Engineer: An arginine near the C-terminus stands out at this site, with all three CDRs of the nanobody reaching it. The target is a DUF3173 domain-containing protein from Lactococcus.

Target sequence: MSNKKQGITANELVTELHLQPATAKKAVRLAKEQLVTQGYEWYANKRLGVVPRDIVAQILRMEL

Starting nanobody: QVQLQESGGGLVQPGGSLRLSCAASGLSVSRALGSWYRQAPGKERELVATTFAIGSRTQYADSVKGRFTISRDNAKNTVSLQMNSLKPEDTAVYYCNLVIYERGDLDEYWGQGTQVTVSS

In silico complex, binder last:
Amino acid sequence: MSNKKQGITANELVTELHLQPATAKKAVRLAKEQLVTQGYEWYANKRLGVVPRDIVAQILRMEL
Amino acid sequence: QVQLQESGGGLVQPGGSLRLSCAASGLSVSRALGSWYRQAPGKERELVATTFAIGSRTQYADSVKGRFTISRDNAKNTVSLQMNSLKPEDTAVYYCNLVIYERGDLDEYWGQGTQVTVSS
């Protein structure tokens, strides 16, 4: 059994879900803001491009 | 076409309570990510609380946990923030923010803000 990938990038949102690049970047930015507020301060790093799928799923109201 | 109107701000003594309300028109809050942000003079705007559209999930900044409660009323089409045990550090303009993903677009809407002042 393979492990399900827990993270997602803006590029994967574009290629897998066909989001516009600006929309994908916005989703990742919003996800990072939520995580920083929850105390995961590593997500304030602008070079970190991977965010948990579950928070993005909540933002987009879709299964990932 | 989409408009958000905040209400409920004001002047209150430390330890007091206020309830902020964000009434939306032009979109249904039931499908939106609802958040409250605040901005004190000379500081960056900060996320205070969020209510997600799926699973009734909420989250809060550490500075307000246990004192603030975000809620959603789909029948009234509002998002509210109950603020208890207020401190002078909570003084800020509070902004309602709604984010909704539909039909390929992730749209973000802001209210005009409501002032909360906590002062002796």
């Amino acid at each position: 059994m393979s492990n399900k990938k827990q993270g997602i990038t803006a590029n994967e949102l574009v290629t897998e879900l066909h989001l516009q690049p600006a929309t994908a970047k916005k989703a990742v930015r919003l996800a990072k803001e939520q995580l920083v507020t929850q105390g995961y301060e590593w997500y304030a790093n602008k070079r970190l491009g991977v965010v948990p799928r579950d928070i993005v799923a909540q933002i987009l109201r879709m299964e990932l | 076409q989409v408009q958000l109107q905040e209400s409920g701000g004001g002047l209150v003594q430390p330890g007091g309570s206020l309830r902020l309300s964000c009434a939306a028109s032009g979109l249904s809050v039931s499908r939106a990510l609802g958040s409250w942000y605040r901005q004190a003079p000379g500081k960056e705007r900060e996320l205070v609380a969020t209510t997600f559209a799926i699973g009734s999930r909420t989250q809060y900044a550490d500075s307000v946990k246990g004192r603030f409660t975000i809620s959603r009323d789909n029948a009234k089409n509002t998002v509210s923030l109950q603020m208890n045990s207020l401190k002078p550090e909570d003084t800020a303009v509070y902004y309602c923010n709604l984010v909704i993903y539909e039909r390929g677009d992730l749209d973000e809407y802001w209210g005009q803000g409501t002032q909360v002042t906590v002062s002796s």

How do they meet?

Analyst: Every structure and affinity call here is computed, with no experiment behind it. Numbering is sequential along each chain. That arginine is target R61, in a loop beside a mostly helical surface. The binder's CDR3 covers target L19, L30 and L60, while CDR2 and the framework lie around target Q34. The best design so far serves as our template.

Engineer: What does R31K/F52I/E108Y do to the binder?

Analyst: Predicted affinity is far lower, and no reliable pose emerges. In the template, binder F52 rests on target Q34, I55 and Q58, and binder E108 forms a salt bridge with target R29. Losing the ring or the charge could matter, though the swaps can't be separated here.

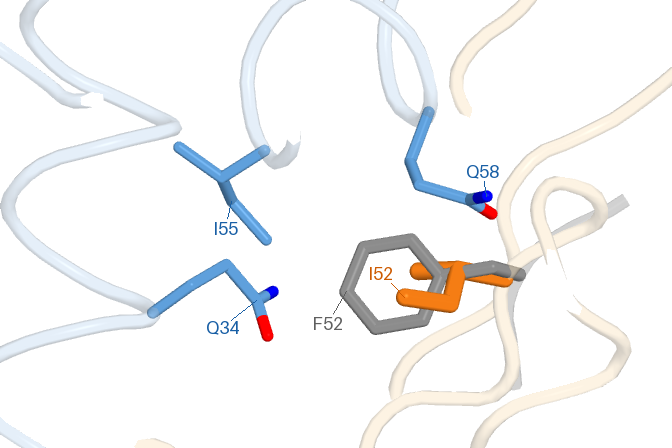
F52I overlaid on the template's pose near target Q34, I55 and Q58, with the old side chain gray, the new one orange and target residues blue. Each close-up shows one of several predicted models, with close polar atoms joined by dashes; only those that persist from model to model count as bonds in the text.

Engineer: And Y101L/G104L, in CDR3?

Analyst: It is predicted to diminish binding. Binder L101 keeps target L60 and M62 but loses L19, T23 and the backbone hydrogen bond to R61. Binder L104 picks up target L19, while binder R31 loses its own bond to R61. Leucine may fill this patch less well than a ring.

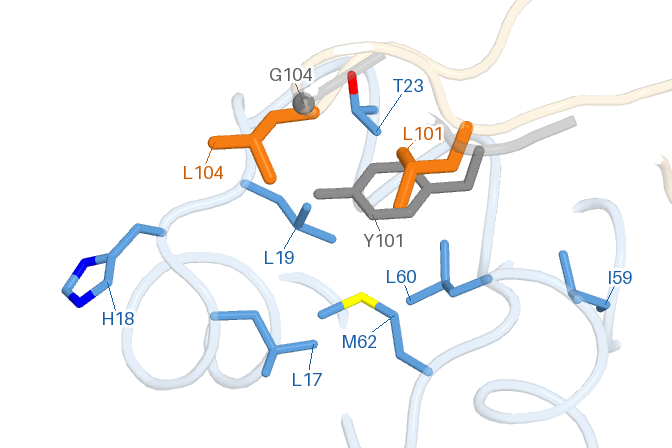
Y101L/G104L with target L19, T23, L60 and M62.

Engineer: How does T50H/I100P fare?

Analyst: Predicted affinity drops sharply, with no trustworthy pose. Binder T50 normally hydrogen-bonds to target Q34, where histidine may be too bulky. Binder I100 only grazes target R61, but proline could distort CDR3.

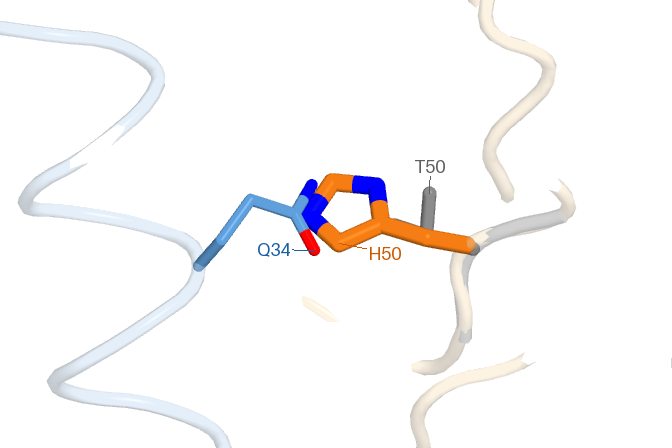
T50H overlaid on the template's pose beside target Q34.

Engineer: What about I54R/I100V/Y101N?

Analyst: This mutant is predicted to bind much more weakly. Binder positions 54 and 100 both draw away from target R61. Binder N101 hydrogen-bonds to the backbone of target L60, probably a poor trade for the ring's packing on L19, T23, L60 and M62.

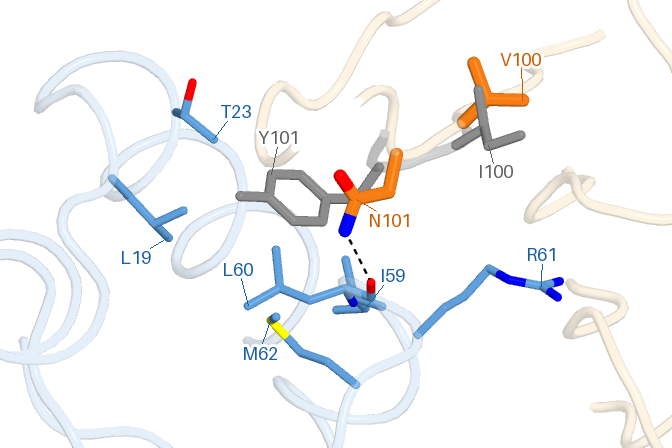
Y101N and I100V with target L19, T23, L60, R61 and M62.

Engineer: Where does L33M/Y101F land?

Analyst: Predicted affinity is higher, so it becomes the template. Binder M33 sits on target I59, as leucine did. Binder F101 retains target L19, L60 and the backbone bond to R61, giving up T23 and M62. Dropping the hydroxyl may suit those leucines, but neither swap can be credited alone.

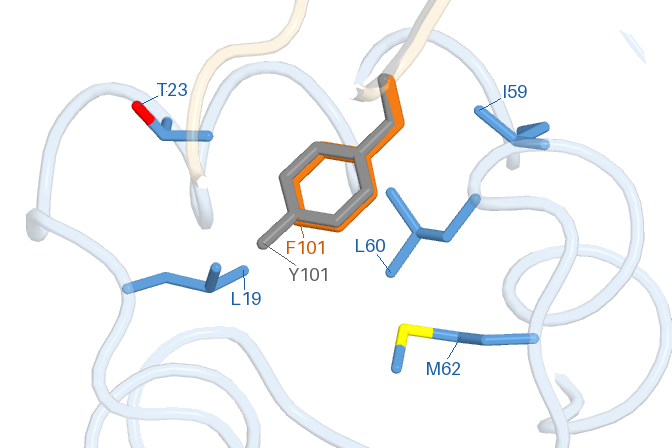
Y101F with target L19, T23, L60 and M62.

Engineer: From that template, R31A/I100D/G104P?

Analyst: Binding is predicted to diminish greatly, and the pose is uncertain. Alanine would sacrifice binder R31's side-chain packing on target R61. Binder positions 100 and 104 only brush the target, so aspartate and proline might act through CDR3's shape.

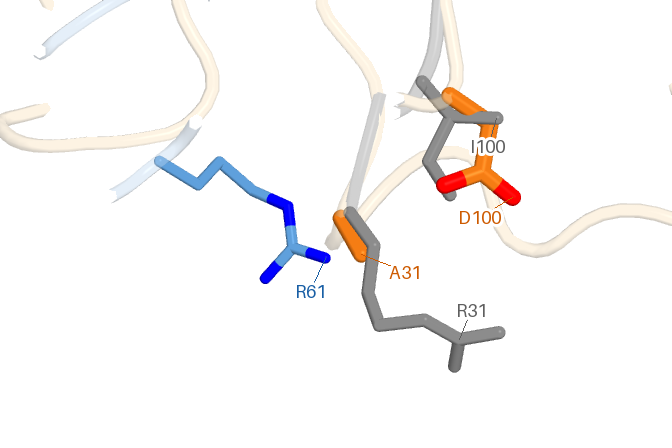
R31A and I100D overlaid on the template's pose around target R61.

Engineer: What happens with T50A/R57K/L106M?

Analyst: Predicted affinity is far lower, without a dependable pose. Alanine removes the hydroxyl that binder T50 offers target Q34. Methionine may also fit less well where binder L106 nestles among target K26, A27, L30 and L60. Binder R57 has little contact to lose.

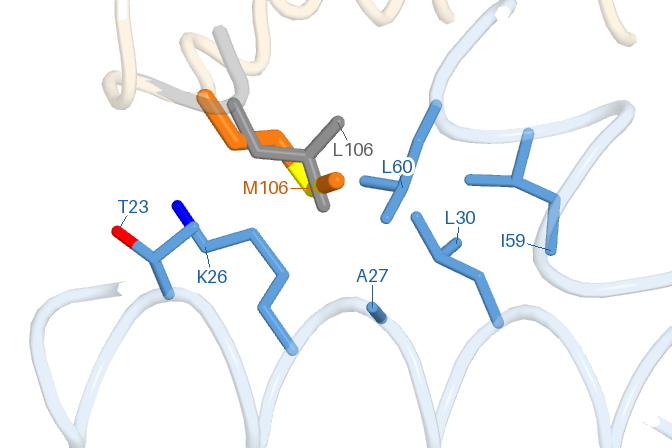
L106M among target K26, A27, L30 and L60.

Engineer: And A53Q/R57Y, in CDR2?

Analyst: The pair is predicted to diminish binding steeply, leaving the pose unresolved. Binder A53 lies against target R61, perhaps with no room for glutamine. Binder R57 only skims target I55 and Q58, so its contacts explain little.

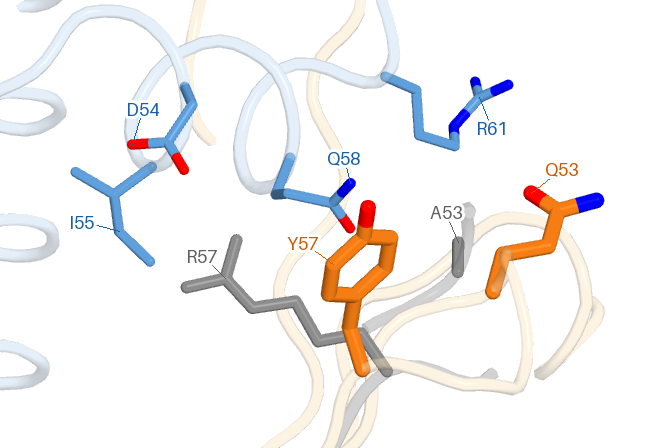
R57Y and A53Q overlaid on the template's pose near target I55, Q58 and R61.

Engineer: How about F101W/E102Q/L106F?

Analyst: Predicted affinity is much lower. Both larger rings gain contact with target T23, yet their backbone bonds to target R61 and K26 disappear. So do the salt bridges from binder E102 to R61 and binder E108 to R29. Binder M33 and V99 also lose their packing, suggesting that the added bulk displaces the loops.

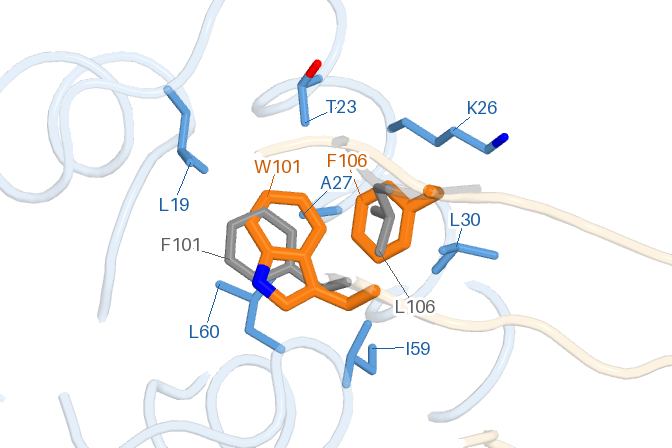
L106F and F101W with target L19, T23, K26, L30 and L60.

Engineer: What does S35R/I100V/L106F give?

Analyst: A large fall in predicted affinity, and no credible pose. Binder S35 just reaches target Q34, and arginine could crowd that spot. Phenylalanine may again overfill the space binder L106 occupies by target A27 and L30.

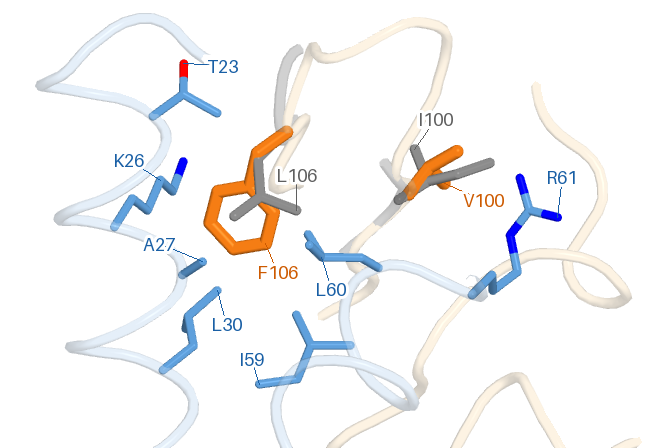
L106F and I100V overlaid on the template's pose near target K26, A27, L30 and R61.

Engineer: And F52L/I54V/R57Y?

Analyst: This is predicted to diminish binding severely. Binder L52 keeps target Q58 but no longer reaches Q34 or I55, while binder V54 stays on target R61. New packing from binder Y57 on target Q58 and binder M33 on target L30 doesn't compensate. The missing ring is a plausible cause.

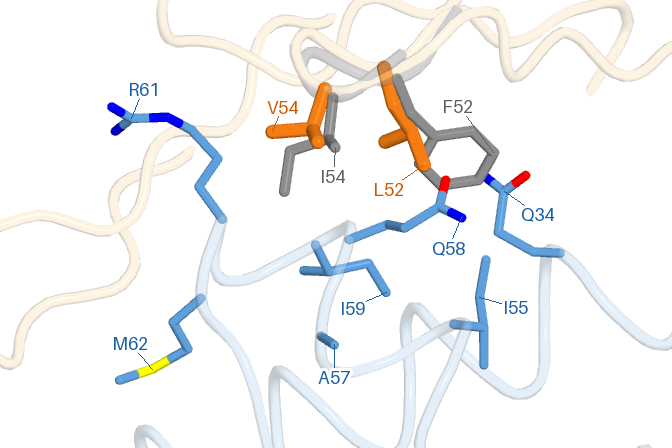
F52L and I54V with target Q34, I55, Q58 and R61.

Engineer: How does T50D/I54N/F101Y compare?

Analyst: Predicted affinity is far below the template's, with no settled pose. Aspartate puts a charge where binder T50 packs on target Q34, near the acidic target E33. Asparagine replaces binder I54's nonpolar contact with target R61. Either could be costly.

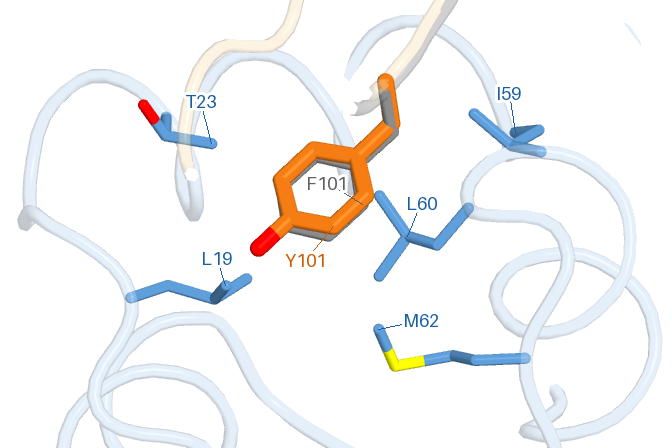
F101Y beside target L19, T23, L60 and M62.

Engineer: What about T50A/F101Y?

Analyst: Binding is again predicted to be much weaker, with the pose in doubt. The starting design docks with binder Y101, so suspicion falls mainly on T50A and the lost hydrogen bond to target Q34.

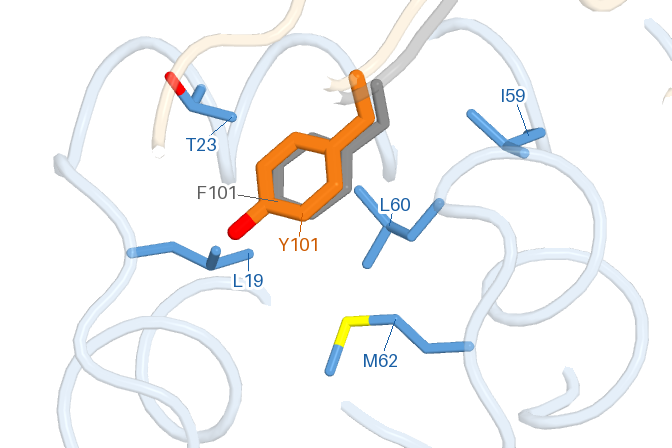
F101Y with target L19, T23, I59 and L60.

Engineer: And M33L/I54R/D105A?

Analyst: Predicted affinity is essentially unchanged, so the template stays. Binder L33 still contacts target I59, and position 105 remains off the interface. Binder R54 packs on target R61 despite their like charges, perhaps through its long hydrocarbon stem. That points toward the CDR3 swaps as the trouble in I54R/I100V/Y101N.

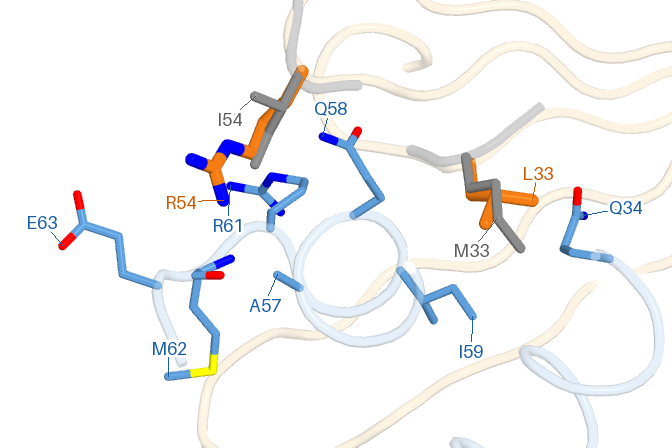
I54R and M33L with target Q34, I59 and R61.

Engineer: What does R31K/S56G/D105S do?

Analyst: It is predicted to boost binding and becomes the template. Binder K31 preserves the packing and backbone bond to target R61, and although lysine is also positive, the close approach of like charges is gone. That relief may help, but binder positions 56 and 105, which make no lasting contact, could contribute indirectly. F52I or E108Y now looks the likelier problem in the first mutant.

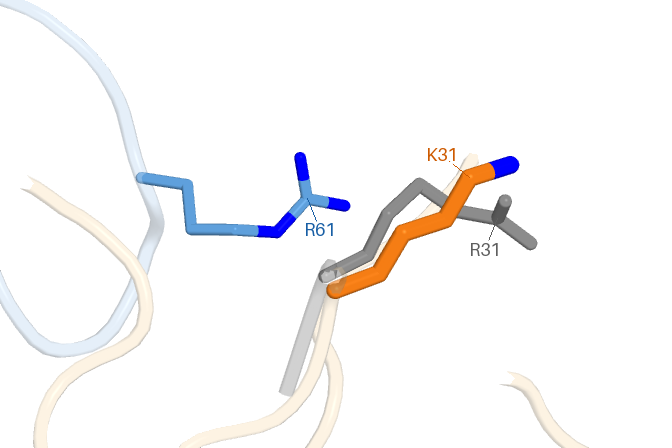
R31K beside target R61.

Engineer: And S35D/I54L/L106I?

Analyst: Predicted affinity falls a long way, and no convincing pose forms. Aspartate brings a charge close to target Q34, while isoleucine's branch near the backbone may spoil binder L106's fit against target K26, A27, L30 and L60. The share due to I54L, beside target R61, is unclear.

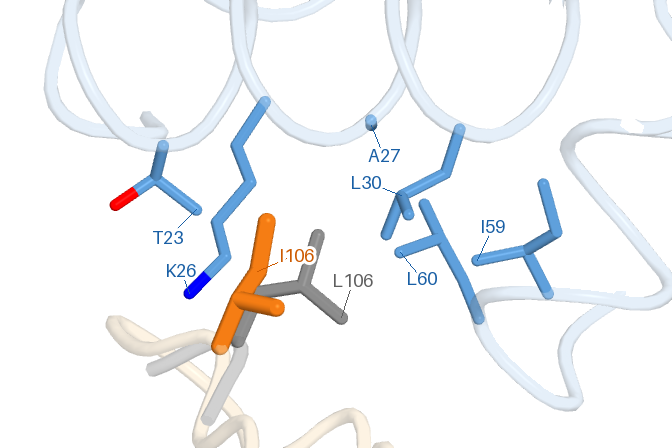
L106I overlaid on the template's pose among target K26, A27, L30 and L60.

Engineer: Which design comes out best overall?

Analyst: The one carrying R31K/L33M/S56G/Y101F/D105S. Its predicted affinity is far higher than the starting design's, and its interface is modelled with confidence.

Final nanobody: QVQLQESGGGLVQPGGSLRLSCAASGLSVSKAMGSWYRQAPGKERELVATTFAIGGRTQYADSVKGRFTISRDNAKNTVSLQMNSLKPEDTAVYYCNLVIFERGSLDEYWGQGTQVTVSS

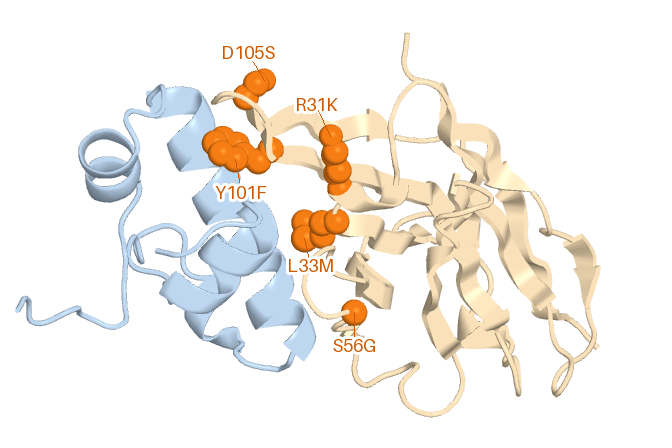
The final complex, with the target pale blue, the binder pale orange and side chains that differ from the start as orange spheres.

Engineer: So what does this target want from a binder?

Analyst: The predictions favor binder F101 on target L19 and L60, with L106 against target A27 and L30 and methionine or leucine at 33 on target I59. Around target R61, they favor backbone bonds from binder K31 and F101, plus a small residue at 53. On the helices, they keep binder T50's hydroxyl and F52's ring at target Q34, hydrogen bonds from binder Y37 and Q59 to target E33 and Q38, and binder E108's charge facing target K26 and R29.

Binder positions 54 and 105 allow some variety. The changes to avoid are replacing T50 or L106, shrinking the rings at 52 or 101, and putting charge at 35 or proline in CDR3, though each warning rests on mutants with several swaps at once.